# A helical minibinder against 26S proteasome non-ATPase regulatory subunit 9

The surface covered on 26S proteasome non-ATPase regulatory subunit 9 combined a helical face with a neighbouring patch of helix, loops and strand. The binder was a 65-residue chain with three helices. All structures and outcomes here were computed, and no experiment supports the statements about binding.

Target sequence: MSDEEARQSGGSSQAGVVTVSDVQELMRRKEEIEAQIKANYDVLESQKGIGMNEPLVDCEGYPRSDVDLYQVRTARHNIICLQNDHKAVMKQVEEALHQLHARDKEKQARDMAEAHKEAMSRKLGQSESQGPPRAFAKVNSISPGSPASIAGLQVDDEIVEFGSVNTQNFQSLHNIGSVVQHSEGKPLNVTVIRRGEKHQLRLVPTRWAGKGLLGCNIIPLQR

Starting binder, the first lead: SKKIRRLIRRIERKIRKLDNSGLKSEMRQMLREIIRMQRSLPEKYIIMLLEELEKQMEEDKKVFN

Predicted structure:
Amino acid sequence: MSDEEARQSGGSSQAGVVTVSDVQELMRRKEEIEAQIKANYDVLESQKGIGMNEPLVDCEGYPRSDVDLYQVRTARHNIICLQNDHKAVMKQVEEALHQLHARDKEKQARDMAEAHKEAMSRKLGQSESQGPPRAFAKVNSISPGSPASIAGLQVDDEIVEFGSVNTQNFQSLHNIGSVVQHSEGKPLNVTVIRRGEKHQLRLVPTRWAGKGLLGCNIIPLQR
Amino acid sequence: SKKIRRLIRRIERKIRKLDNSGLKSEMRQMLREIIRMQRSLPEKYIIMLLEELEKQMEEDKKVFN
């Protein structure tokens, strides 16, 4: 029933030293998170294929009765939380790989002890500094007749929201790709900054005369 | 390192066939980073990262290409 008892806490016996096992465990957790994301999209599919941003009220403003609102809200919430967890575990994998390199050199173990001592006296906020949402990507080109064109995206739009992808959980174009792949035929909220003003657009990924599901070229932004 | 060279060559070929310049540029940058890590990491992990990049690229191609 519970397999976790057999492997409980055995991996933390190595005081701050990252091993190959640690990286493998993190990669397994990444795969588990990805599977959970898919499972929650499957829940949405079982609820009349409802997307992340479709209204949960009918045209008269009453709660919809054709879907299980609790299951839909829970699945939407879980997807967003799991995307945040995915970002965190990918960061942990990257950090673990760098530390594994440091372990391969004994002199770096000594240097890390000194740096660790200095870092422990430093208090950094757990969250990033709060400020206005920053764009994470920019539209570089748009194909005529594409879903992106129909949605009203324009060249140089700076994306701050793309479905469940936001500034907090964006890591790469793959995040957008995954959301789009699970949202074919379903509306996504896309929020852009255009000439300094916010524009909220509705994009429905779909097959069209061109290739892919969007028909635009998006470039990640870096500070 | 022979397995890694074959995997890198395969991924480079697939990247060249991508039509979407944003995706192409991102895949190239990620590949260069993994190649740079070869000096720092066990070969086993470099292979894992390359295979993961290839999987990610194939999925994103269906959306962006």

Each trial mutated the current lead and was compared with it.

## Helix 2 and the two ends of helix 3

Trial 1, Leu23Glu, left the ranking about level. In binder helix 2, Leu23 had only grazed the target's Leu173. The glutamate lay against the target's Lys38, but in a different binding pose, so this was no simple addition to the old interface. The starting design stayed.

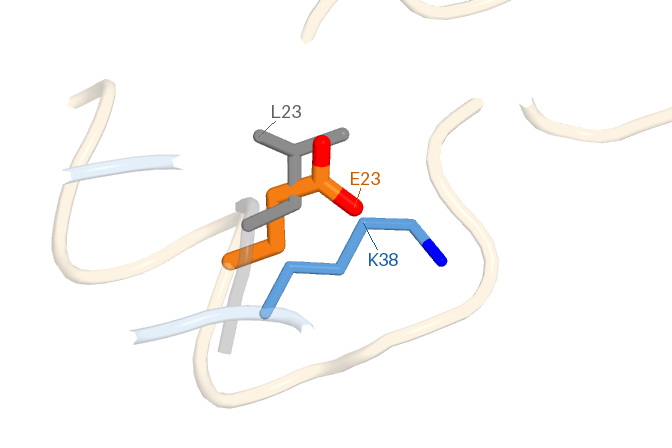
Leu23Glu near target Lys38, with the old binder overlaid on the new pose (in close-ups, the old side chain is gray, the new one orange and target residues blue). Only one of the repeated predictions is pictured each time, with dashes for its possible hydrogen bonds; the text follows the consensus of the predictions, so the two can differ.

In trial 2, Val63Tyr ranked lower. Near the end of helix 3, Val63 had nestled against the target's Gly177, Val180, Gln181 and Leu214, with a backbone hydrogen bond to Leu213. The variant could not be placed reliably, perhaps because a site suited to valine had no room for an aromatic ring. It was dropped.

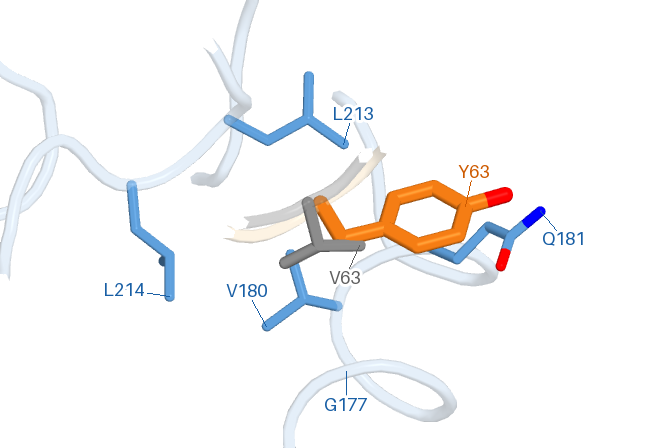
Val63Tyr overlaid on the earlier pose, with target Gly177, Val180, Gln181, Leu213 and Leu214.

Tyr45Thr, in trial 3, made no real difference to the ranking. Early in helix 3, tyrosine had rested on the target's Val23 and Leu97, whereas threonine hydrogen-bonded to its Gln24. Binder Ser40 also gained a hydrogen bond to target His101, and binder Leu49 reached target Met27. These gains may have offset the lost ring, but the mutation was not kept.

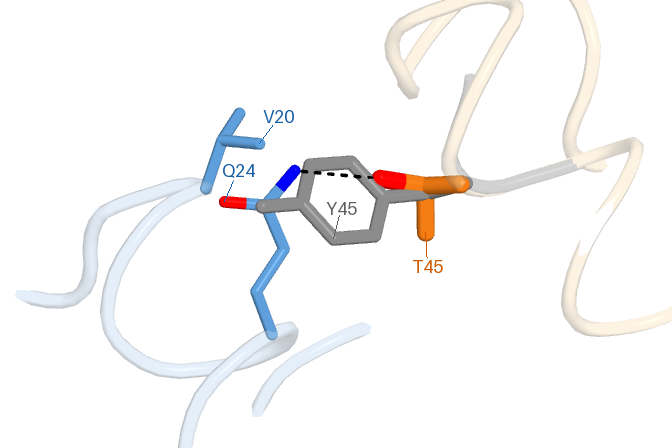
Tyr45Thr with target Val20 and Gln24, the old binder overlaid on the new pose.

Predicted affinity decreased in trial 4 with Leu49Val + Val63Ala. Both mutations shortened hydrophobic side chains in helix 3: Leu49 had covered the target's Leu97, and Val63 had occupied the site beside its Val180. No dependable pose emerged. Reduced packing was a plausible cause, though the two effects could not be separated, and both were discarded.

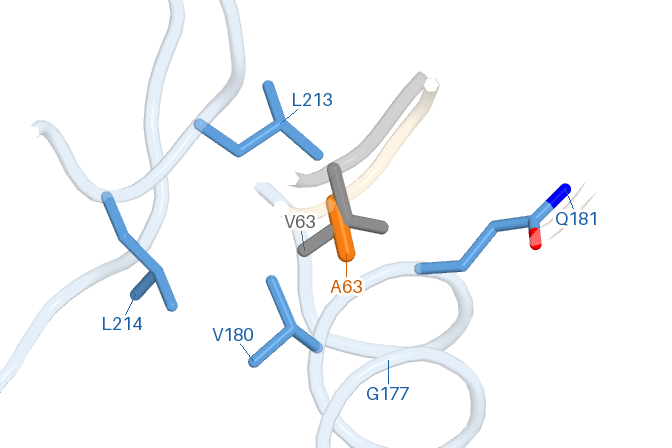
Val63Ala overlaid on the earlier pose, with target Gly177, Val180, Gln181, Leu213 and Leu214.

## The loop before helix 3 and the helix's length

Trial 5, Pro42Leu + Lys62Ser, ranked far lower. Pro42, in the binder's loop, had made no lasting target contact, and Lys62 had only brushed the target's Gln181, Gly212 and Leu213. Such light contacts did not explain why the pose became uncertain, although proline may have helped shape the loop. The lead was unchanged.

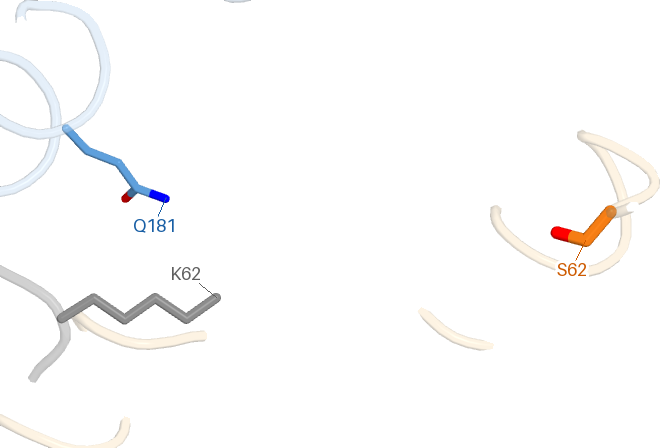
Lys62Ser overlaid on the earlier pose, beside target Gln181.

With Leu41Tyr + Glu52Phe + Asp60Phe in trial 6, predicted affinity decreased sharply. The loop residue Leu41 had leaned on the target's Leu97. In helix 3, Glu52 had formed a salt bridge with target Lys30, despite lying near the like-charged Glu34, and Asp60 had hydrogen-bonded to target His174. Phenylalanine could supply neither polar interaction. The variant had no trustworthy pose and was set aside.

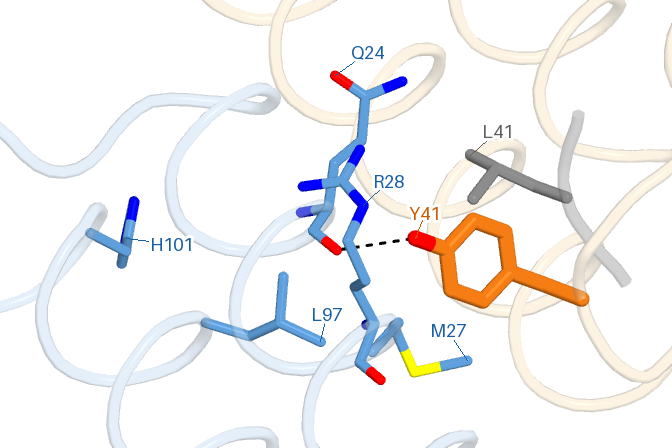
Leu41Tyr with target Gln24, Met27, Arg28, Leu97 and His101.

Trial 7 combined Leu41Met + Tyr45Glu + Asp60Gly and also ranked much lower. It altered two binder residues that had covered the target's Leu97 and removed the side chain bonded to its His174. Glycine also tends to loosen a helix. With the placement unresolved, no single cause stood out, and none of the mutations was kept.

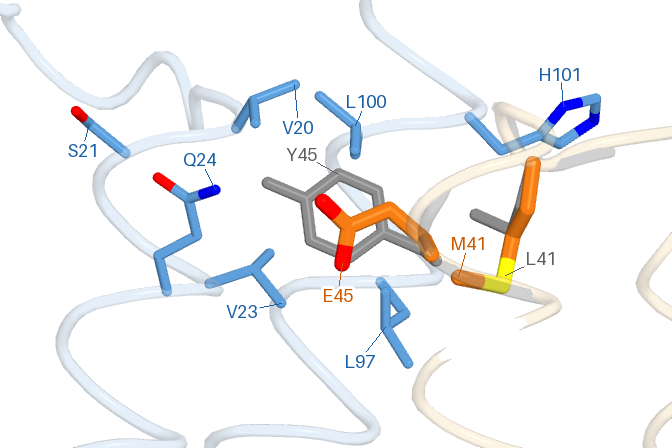
Tyr45Glu and Leu41Met overlaid on the earlier pose, with target Val20, Ser21, Val23, Gln24, Leu97, Leu100 and His101.

A large decrease in predicted affinity followed Tyr45Asn + Lys62Thr in trial 8. The pair removed the ring lying on the target's Val23 and Leu97 and the lysine skimming its Gln181, leaving no credible pose. Since threonine had been tolerated at position 45, suspicion fell partly on position 62, but Lys62 was never mutated alone. The starting design remained the lead.

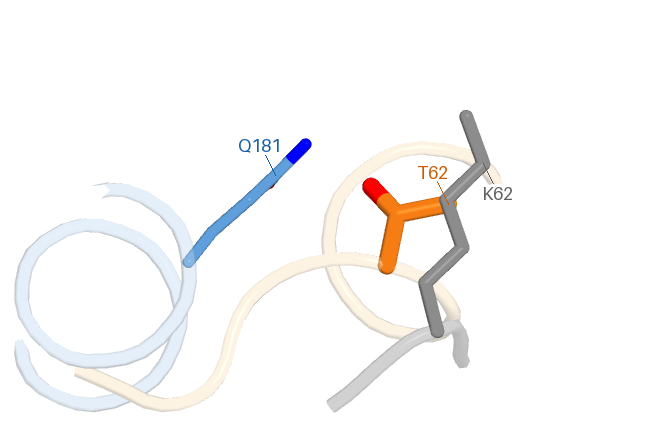
Lys62Thr overlaid on the earlier pose, beside target Gln181.

Trial 9, Glu59Arg, ranked lower. This helix 3 glutamate had made only glancing contact with the target's His174 and Gln181, yet the arginine variant could not be positioned with confidence. The contacts offered little explanation, though reversing the charge may have disturbed local electrostatics. Glu59 stayed.

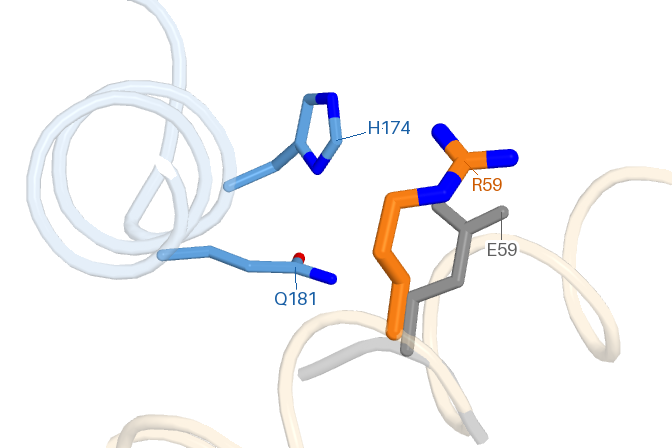
Glu59Arg with target His174 and Gln181.

## The target's helical face

Predicted affinity increased with Met48Lys in trial 10. In helix 3, methionine had lain against the target's Met27, while lysine lay along its Leu100 and His101. Elsewhere, binder Met30 gained packing on target Val20, and binder Glu33 formed a salt bridge with target Arg28. Lysine's flexible hydrocarbon stem and charged tip probably suited this partly polar surface. The variant became the current lead.

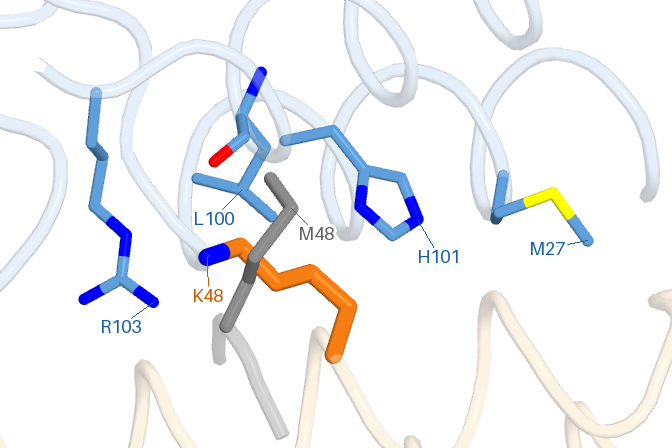
Met48Lys with target Met27, Leu100, His101 and Arg103.

In trial 11, Arg36Lys + Gln38Met + Lys48Tyr ranked lower. In helix 2, Arg36 had formed a salt bridge with the target's Glu31 that lysine did not maintain, and position 38 stayed off the interface. Tyr48 lost the hold on target Leu100 and His101. The binder's Glu33 bridge and Met30 packing on target Gln24 also vanished. Any of these losses could have contributed, and the current lead stood.

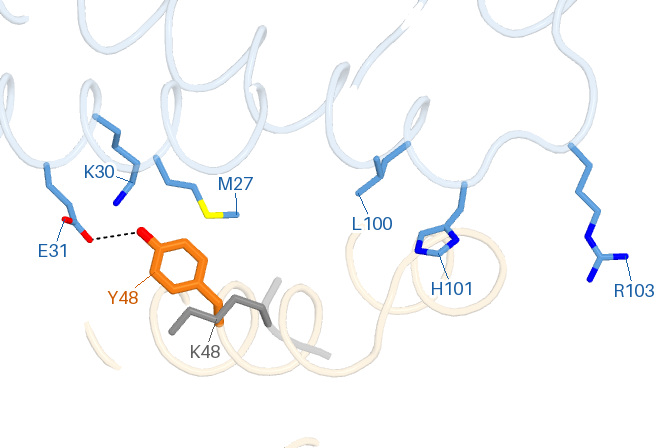
Lys48Tyr with target Met27, Lys30, Glu31, Leu100, His101 and Arg103.

Met37Ile decreased predicted affinity in trial 12. Met37, in helix 2, had sat against the target's Gln24 and Met27, but isoleucine met its His116 in a shifted pose. Binder Met30 lost its packing on target Val20 and Gln24, along with a backbone hydrogen bond to the latter. The shorter, branched side chain probably fitted this face less well, so methionine was retained.

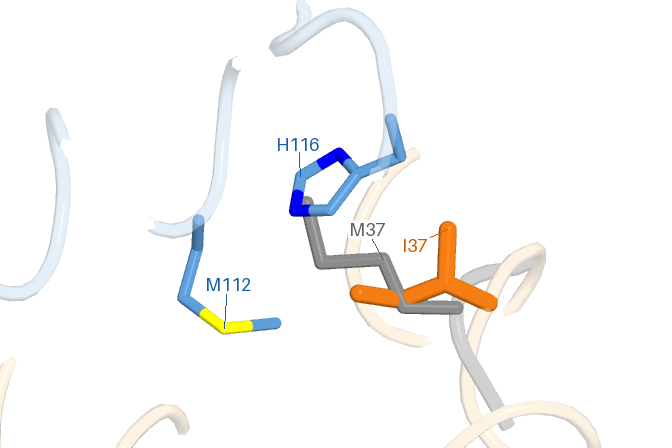
Met37Ile with target Met112 and His116, the old binder overlaid on the new pose.

Trial 13, Ile34Val + Tyr45Ser + Gln56Glu, ranked higher. Position 34 in helix 2 still only grazed the target's Val20 and Gln24, and Ser45 kept contact with its Leu97. In helix 3, Gln56 had rested on target His174. Glu56 did too, but also reached Thr19 and Val20 and hydrogen-bonded to the Val20 backbone, as a carboxylate readily can.

Binder Met30 and Leu53 gained packing on target Ser21 and Val20, respectively, and binder Glu52 paired with target Lys105. Glu56 showed the clearest local change, but its effect was not isolated. All three mutations were carried forward.

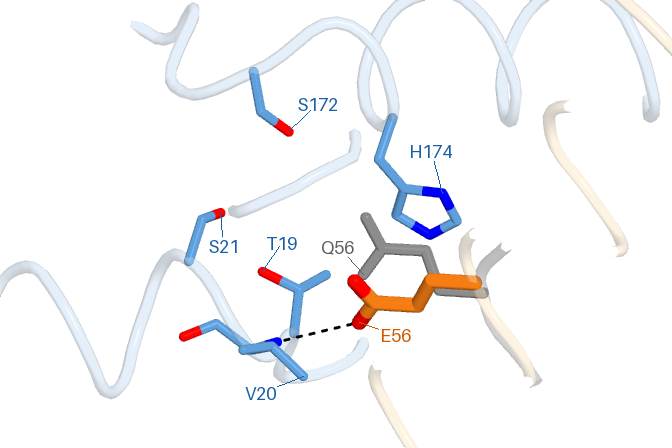
Gln56Glu with target Thr19, Val20, Ser21, Ser172 and His174.

Gln29Arg + Ser45Asp increased predicted affinity in trial 14. Asp45 preserved the contact with the target's Leu97 and added a hydrogen bond to its His101. Binder Glu52 gained a salt bridge with target Arg103, while binder Leu49 lost contact with target Leu100. Position 29 in helix 2, previously off the interface, now put a positive charge near the target's Arg28. The new polar interactions may have outweighed that repulsion, and both mutations entered the current lead.

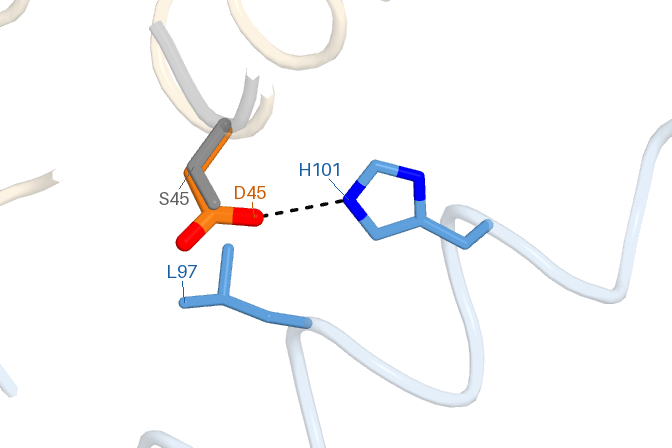
Ser45Asp with target Leu97 and His101.

## The strand edge and flanking positions

Trial 15, Ser21Thr + Arg29Ala + Glu59Leu, ranked far lower. Ser21, at the start of helix 2, had hydrogen-bonded to Asn217 on the target's strand, where threonine's extra methyl group might have interfered. The other mutations removed the charge near target Arg28 and the acid beside target His174. No reliable pose remained to distinguish these effects, and the variant was dropped.

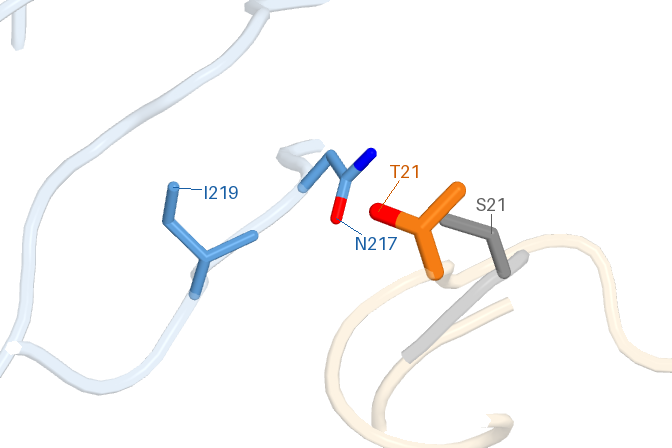
Ser21Thr with target Asn217 and Ile219.

## What this target wants from a binder

The best design came from trial 14. It carried Gln29Arg + Ile34Val + Tyr45Asp + Met48Lys + Gln56Glu relative to the start, ranked far higher, and had a confidently predicted interface.

Final binder: SKKIRRLIRRIERKIRKLDNSGLKSEMRRMLREVIRMQRSLPEKDIIKLLEELEKEMEEDKKVFN

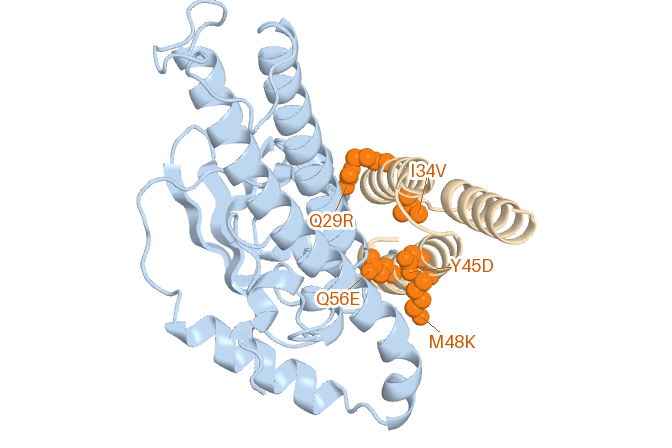
The final complex, with the target pale blue, the binder pale orange and side chains that differ from the start as orange spheres.

The predictions favored keeping two original contact regions. Binder Asp19 paired with target Lys211, while binder Asn20, Ser21 and Gly22 hydrogen-bonded along target Cys216 and Asn217. At the binder's far end, compact Val63 and aromatic Phe64 covered the patch around target Gly177 and Leu214.

On the helical face, the predictions favored nonpolar binder side chains (Met30, Met37, Leu41, Leu49 and Leu53) over target Val20, Val23, Met27 and Leu97, bordered by matching polar groups. Binder Glu33, Arg36, Lys48 and Glu52 paired with target Arg28, Glu31, Asp104 and Arg103, respectively. Binder Asp45 bonded to target His101, Glu56 to the target's Val20 backbone, and Asp60 to target His174.

Single mutations argued against tyrosine at binder position 63, isoleucine at 37 and arginine at 59. Replacing Asp60 or Lys62 also accompanied large decreases in predicted affinity, but only in combinations, which makes those warnings less certain.